User: What is the target, and where does the binder sit on it?

Model: The target is a bacterial phage protein of the HK97 gp10 family. The site combines an exposed strand edge with the faces of neighboring helices. All structures and outcomes here are computed predictions, with nothing measured.

User: Here is the target: MGTKVKVALYPNKIRKLQEIAQKAFELTVEAVLSDIRMSQTVPKNTGELERSGFVEIDVKKMVAKIIFDEPYARRLYWHPEYDFRQDKNQYAGGLWMQTYIDGEKRHFVKETYGKFLKQLGGGLVT

And the starting design, an 86-residue minibinder: ENAKEKFKKVVEYAKERKEYEYFVFEDDGRPVLSIGAVDILEAVFENFDEENLKELAPYFLKILAETVKNEEFKEFLEEMLEELEE

Folding the sequences together gives this model.
Amino acid sequence: MGTKVKVALYPNKIRKLQEIAQKAFELTVEAVLSDIRMSQTVPKNTGELERSGFVEIDVKKMVAKIIFDEPYARRLYWHPEYDFRQDKNQYAGGLWMQTYIDGEKRHFVKETYGKFLKQLGGGLVT
Amino acid sequence: ENAKEKFKKVVEYAKERKEYEYFVFEDDGRPVLSIGAVDILEAVFENFDEENLKELAPYFLKILAETVKNEEFKEFLEEMLEELEE
Repeated sequence: MGTKVKVALYPNKIRKLQEIAQKAFELTVEAVLSDIRMSQTVPKNTGELERSGFVEIDVKKMVAKIIFDEPYARRLYWHPEYDFRQDKNQYAGGLWMQTYIDGEKRHFVKETYGKFLKQLGGGLVT
Repeated sequence: ENAKEKFKKVVEYAKERKEYEYFVFEDDGRPVLSIGAVDILEAVFENFDEENLKELAPYFLKILAETVKNEEFKEFLEEMLEELEE
């Protein structure tokens, strides 16, 4: 089997950049969950649905899931036509995560990750 | 072909793959937002100018190739990394 030709990369710099990329990813995912909760969009009565939100993350593979774990979460998420109380969360409704994919917040994830990369990697350009 | 153009090809490839890492689905009756590697590639491309990309692109390509699960995407990333050699 032939030997692949490799670009000469410094191992310490690879490790440092990998740590920065992974940390920025972790911070970004946490920022998304925080932004969801602060946006007052999750249906809220006792707050159990909003509090049920949590992150499952594989930092090394940079894959994450934000999960709302409440018996009625699926029903409320997929039925934006329901009449939601809005005296506790002013913008309560369904589809509270969809806006990060194709709505007004569709740029939030990449802009936030870019900001954390710059903050953590300020010394990378030397 | 410069580093910015090569990294743009990587980003375009990742977008065409429609990775299952940036969408909402149900898991055991729960709504789940999945987030993954495509946002890292876009952010890297968009946040570094040409000089930074020239220096950093091989590093990020190596890191991503070691990170992603999809073998076809990993092979593509490794090809792009090899094309940056002098």

How do they fit together?

Model: The binder's second strand forms backbone hydrogen bonds with target Ala64, Ile66 and Phe68. Its second helix lies along target Lys110 and Tyr113, and its third reaches target Lys13 and Leu17. Each trial is compared with the baseline, the best design so far.

User: The first trial is I40F. Binder Ile40 touches target Phe25, Met62 and Tyr113. What happens?

Model: Predicted stability is about the same, so the starting design stays the baseline. The phenylalanine keeps target Phe25 and Tyr113, trading Met62 for Thr28 and Val109. The binder repositions, which may be how it accommodates the ring.

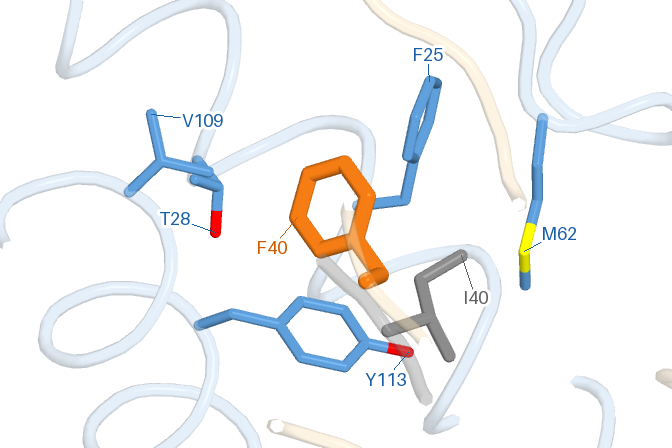
I40F, with the old side chain in gray, the new one in orange, and target residues including Phe25 and Tyr113 in blue. Only one of the repeated predictions is pictured each time, with dashes for its possible hydrogen bonds; only those that persist from model to model count as bonds in the text.

User: What about P31Y+E46Q? Binder Pro31 pairs with target Phe68 and touches Ala73 and Tyr77, while binder Glu46 forms a salt bridge with target Lys110.

Model: The complex is predicted to be about as stable as before, and neither mutation is kept. The tyrosine retains the backbone pairing, meets target Arg74 and Tyr77, and hydrogen-bonds to Trp78. The glutamine has no lasting contact, and the binder shifts. Gains and losses may cancel.

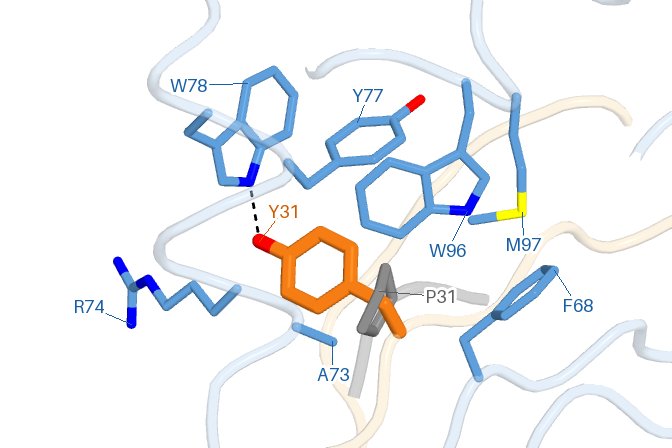
P31Y near target Arg74, Tyr77 and Trp78.

User: And E55I, where binder Glu55 forms a salt bridge with target Lys13?

Model: This mutation is predicted to stabilize the complex and enters the baseline. The isoleucine lies against target Lys13, Ile14 and Leu17. Covering that largely nonpolar patch, including the lysine's hydrocarbon stem, is probably worth more than a charge pair that competes with water.

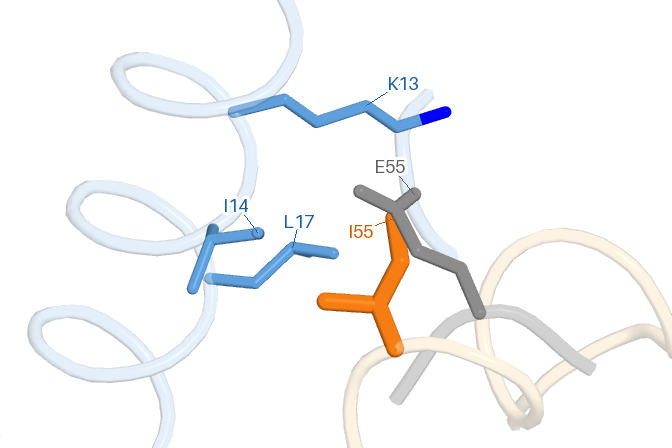
E55I with target Lys13, Ile14 and Leu17, the old binder laid onto the new pose.

User: Next is R30K+I35A. Binder Arg30 touches target Ile67 and Asp69; binder Ile35 pairs with target Ala64 and rests against target Phe25.

Model: The pair is predicted to destabilize the complex and is dropped. The lysine keeps both neighbors and adds a salt bridge to target Asp69, while the alanine retains only the backbone bond. Lost hydrophobic packing is a plausible cause, though the two mutations aren't separated.

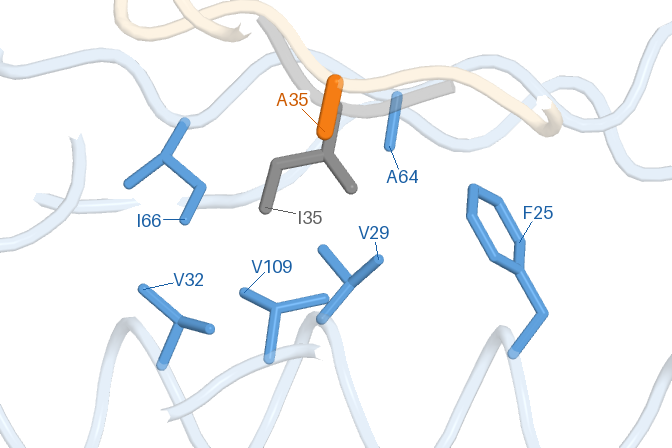
I35A near target Phe25, Val29 and Ala64.

User: How does I40A+Y59Q fare? Binder Ile40 now touches target Phe25 and Tyr113. Binder Tyr59 contacts target Gln18 and Met62 and hydrogen-bonds to Gln22.

Model: The prediction is a less stable complex, so the baseline stands. The alanine reaches only target Tyr113, and the glutamine sits by target Ile14 and Gln18, without the bond to Gln22. Both side chains shrink, so reduced packing at either could be responsible.

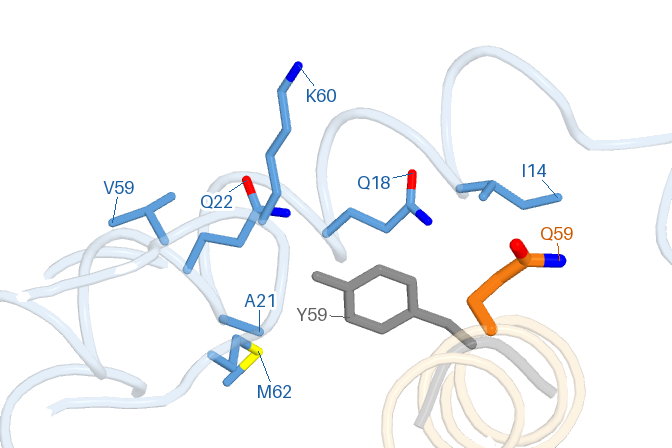
Y59Q near target Ile14, Gln18 and Gln22.

User: Consider E26H+N52Y. Binder Glu26 has a salt bridge to target Arg74. Binder Asn52 touches target Leu17 and hydrogen-bonds to Lys13 and the Leu124 backbone.

Model: Predicted stability holds level, and the pair is left out. The histidine moves to target Ile67, the tyrosine meets target Leu17 and Leu124, and binder Arg30 gains a salt bridge with target Asp69. These contacts may offset the lost polar bonds.

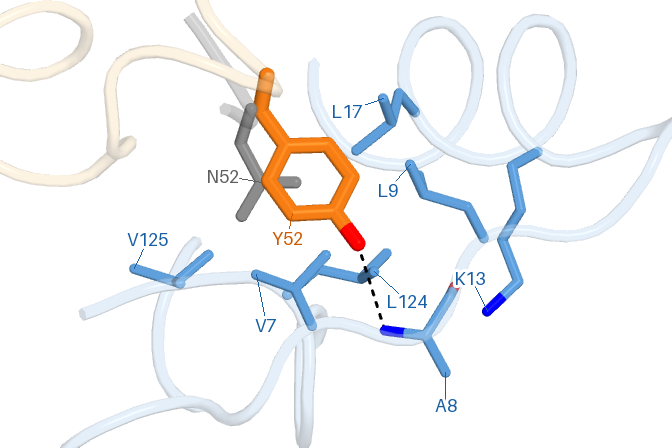
N52Y near target Lys13, Leu17 and Leu124.

User: What does Y59E do, replacing the binder tyrosine that contacts target Gln18, Gln22 and Met62?

Model: It has no clear predicted effect and isn't adopted. The glutamate keeps only target Gln18, while binder Leu56 also reaches that residue. The tyrosine's ring and hydrogen bond therefore seem dispensable here.

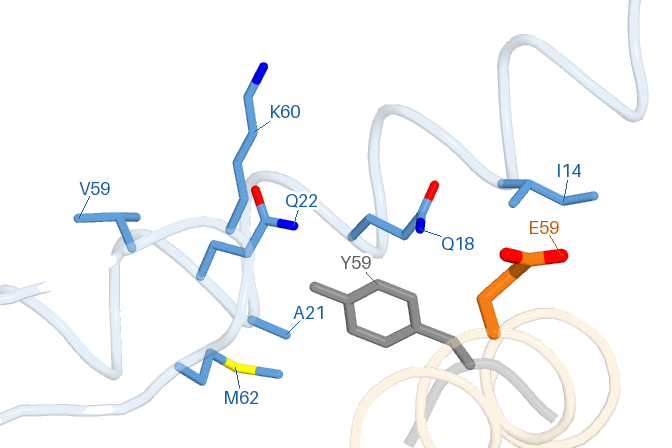
Y59E near target Gln18, Gln22 and Met62.

User: And L33I+Y59E? Besides that same tyrosine, this changes binder Leu33, which pairs with target Ile66 and nestles against it, Met97 and Ile101.

Model: Together they leave predicted stability essentially unchanged, and the baseline stays. The isoleucine reproduces the leucine's contacts, and the glutamate again touches target Gln18. This hydrophobic pocket appears to accept either branched shape.

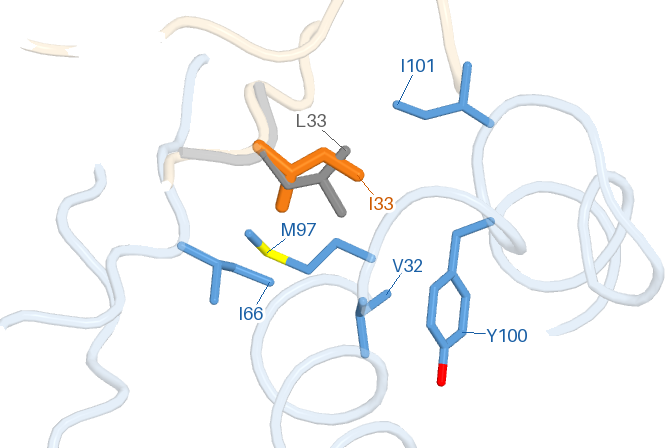
L33I among target Ile66, Met97 and Ile101.

User: Now N47D+Y59L. Binder Asn47 has a backbone bond with target Thr126, and binder Tyr59 still meets target Gln18, Gln22 and Met62.

Model: These are predicted to destabilize the complex strongly, and both are discarded. The aspartate exchanges its backbone bond for a salt bridge with target Lys118, and the leucine touches only target Gln18. Binder Glu46 loses its bridge to target Lys110, and binder Asp49 leaves target Thr126. Since glutamate is tolerated at 59, a disturbance around 47 is plausible, but neither mutation is tested alone.

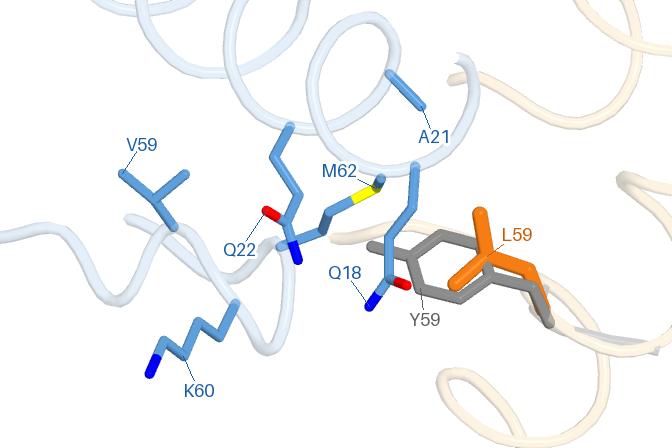
Y59L near target Gln18, Gln22 and Met62.

User: What about K6I+S34Y? Binder Lys6 makes no persistent contact with the target, and binder Ser34 just grazes target Ala64.

Model: A more stable complex is predicted, and both mutations join E55I in the baseline. The tyrosine lies against target Val63, while the isoleucine stays off the interface. Extra nonpolar contact along the paired strands may explain the gain, although K6I could act through the binder's own fold.

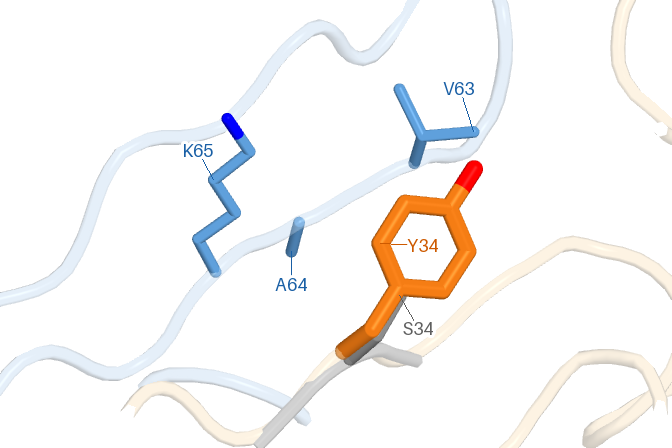
S34Y beside target Val63, Ala64 and Lys65.

User: Next, A37R+Y59H. Binder Ala37 makes a backbone bond with target Met62, and binder Tyr59 contacts target Gln18, Gln22 and Met62.

Model: Predicted stability falls sharply, so neither is retained. The arginine touches target Met62 and Val63 and bonds to the Lys61 backbone, but the pairing with Met62 is gone. The histidine only brushes target Gln18, and binder Val44, Ile63 and Thr67 each lose a contact. A bulky residue at the end of the strand pairing may unsettle the fit, though the histidine could contribute.

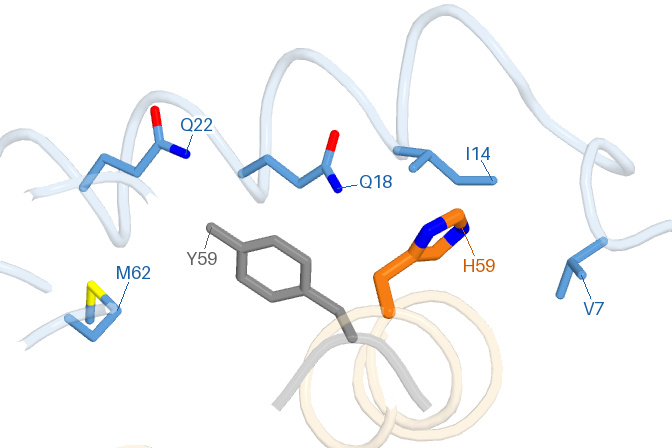
Y59H near target Gln18, Gln22 and Met62.

User: How about L33K+A43L? Binder Leu33 sits among target Ile66, Met97 and Ile101, and binder Ala43 against target Lys110 and Tyr113.

Model: This combination is predicted to destabilize the complex markedly and is set aside. The lysine keeps the backbone bond but loses side-chain contact with target Ile66. The leucine adds target Gly114, while binder Tyr22 loses its packing against target Tyr100 and Val109. Placing a charge in a hydrophobic pocket is probably costly, though crowding at 43 may also matter.

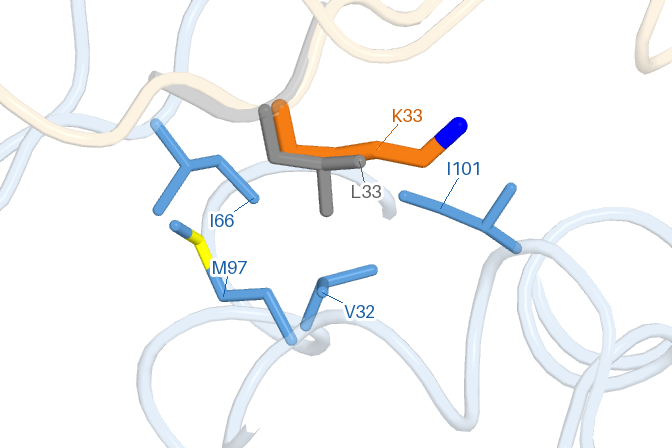
L33K among target Ile66, Met97 and Ile101.

User: And I40L? In this baseline, binder Ile40 touches target Tyr113.

Model: Little changes in predicted stability, and the isoleucine stays. The leucine meets target Phe25 as well as Tyr113, but binder Val44 loses its own contact with that tyrosine. As with phenylalanine, one sizable hydrophobic residue seems to serve about as well as another.

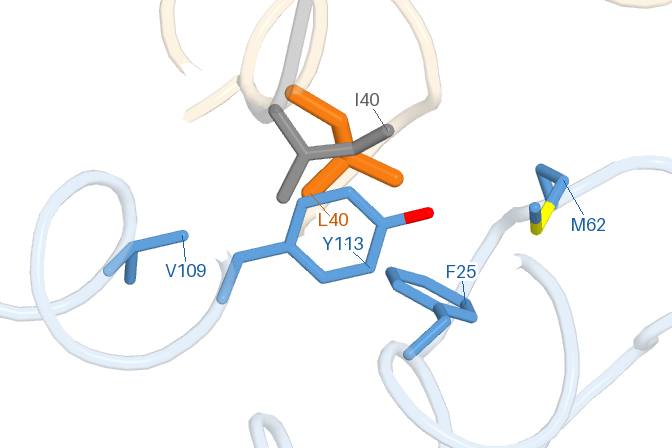
I40L near target Phe25 and Tyr113.

User: Take V32I+A43V. Binder Val32 touches target Lys65 and Ile67, and binder Ala43 touches target Lys110 and Tyr113.

Model: The predictions show no real difference, so the baseline holds. Both new residues keep the same neighbors, though binder Glu42 loses contact with target Lys110 and binder Glu46 loses its salt bridge there. The modest extra bulk apparently fits without adding much.

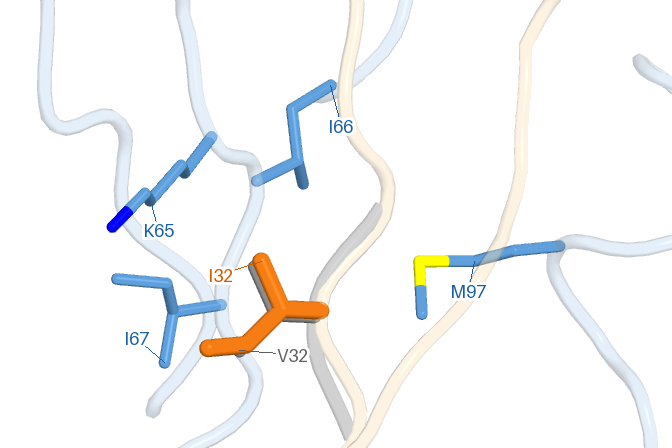
V32I beside target Lys65 and Ile67.

User: What happens with I35M+F48H? Binder Ile35 pairs with target Ala64 and touches target Phe25. Binder Phe48 rests against target Leu17, Leu117 and Val125.

Model: A large destabilization of the complex is predicted, and the pair is rejected. The methionine keeps the backbone bond, exchanging target Phe25 for Val29, Val32 and Val109. The histidine holds no lasting contact, and binder Val44, Asn47 and Glu51 lose interactions too. A more polar ring probably suits that greasy patch poorly, but the methionine's share is unknown.

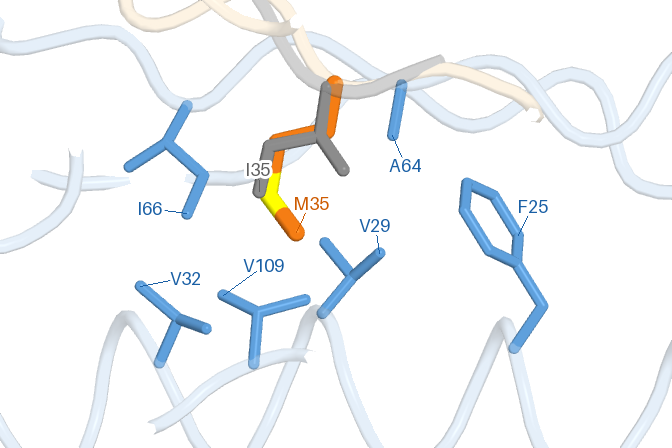
I35M among target Phe25, Val29, Val32 and Val109.

User: And N2S+T67E? Binder Asn2 has no regular partner on the target, and binder Thr67 touches target Lys61 and Val63.

Model: The pair is predicted to stabilize the complex and is carried forward. The serine stays off the interface, the glutamate touches only target Lys61, and binder Glu26 gains contact with target Trp78. Attraction to the lysine could help, but no salt bridge appears, and the contacts don't clearly explain the gain.

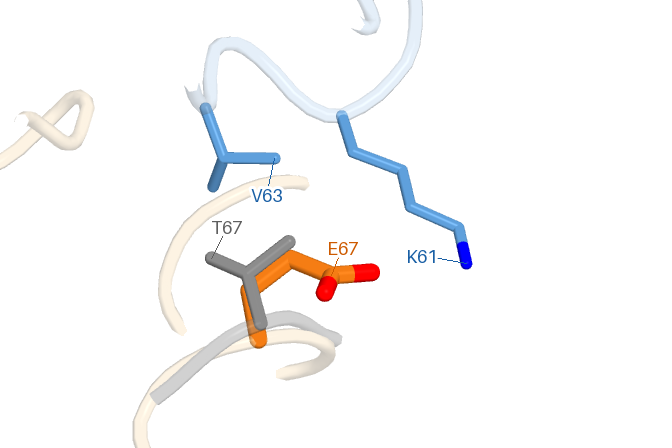
T67E near target Lys61 and Val63.

User: What about I35L? Binder Ile35 now touches target Phe25 and Val109, besides pairing with Ala64.

Model: Predicted stability stays much the same, and the mutation isn't kept. The leucine preserves the backbone bond and leans against target Val29 instead. This hydrophobic surface seems to allow more than one packing arrangement.

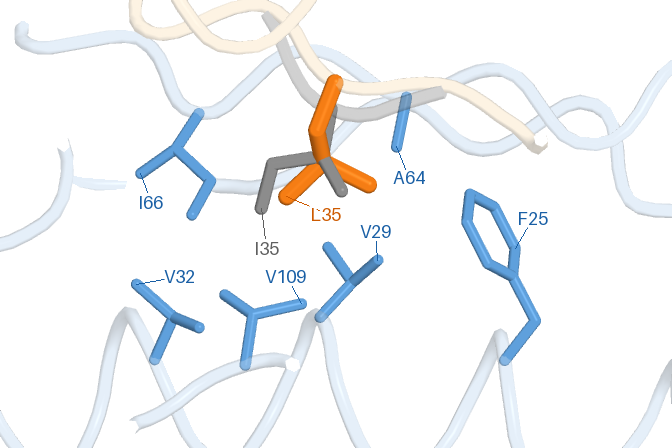
I35L near target Phe25, Val29 and Val109.

User: Which design is best overall?

Model: The one carrying N2S+K6I+S34Y+E55I+T67E. It is predicted to form a far more stable complex than the starting design, with a confidently modelled interface.

Its sequence is: ESAKEIFKKVVEYAKERKEYEYFVFEDDGRPVLYIGAVDILEAVFENFDEENLKILAPYFLKILAEEVKNEEFKEFLEEMLEELEE

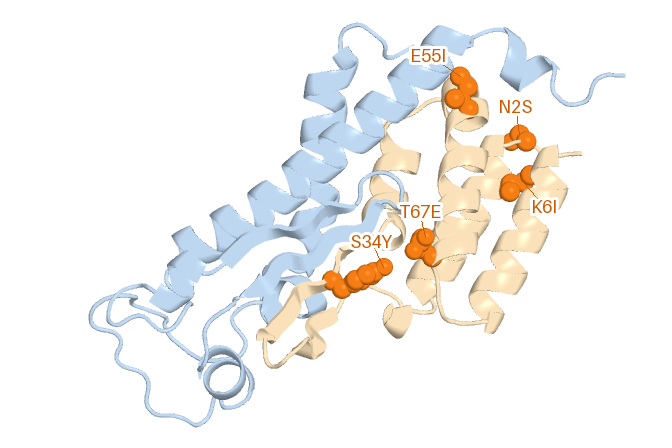
The whole final complex, with the target in pale blue, the binder in pale orange, and side chains that differ from the start as orange spheres.

User: So what does this target want from a binder?

Model: The predictions favor backbone pairing from binder positions 31, 33, 35 and 37 to target Phe68, Ile66, Ala64 and Met62, surrounded by hydrophobic packing. Leucine or isoleucine suits 33 and 35, and a sizable nonpolar residue suits 40, by target Phe25 and Tyr113. The best design also has phenylalanine at 48 against target Leu17 and Leu117, and small residues at 37 and 43.

The clearest single gain is isoleucine at binder 55, covering target Lys13, Ile14 and Leu17. Tyrosine at binder 34 and glutamate at 67 are favored too, though each arrives with a second mutation. Binder 59 tolerates glutamate in place of tyrosine.

The predictions argue against lysine at binder 33, arginine at 37, aspartate at 47, histidine at 48, and alanine at 35 or 40, with the caveat that each comes from a paired trial. They also discourage giving up packing or backbone pairing for a new salt bridge.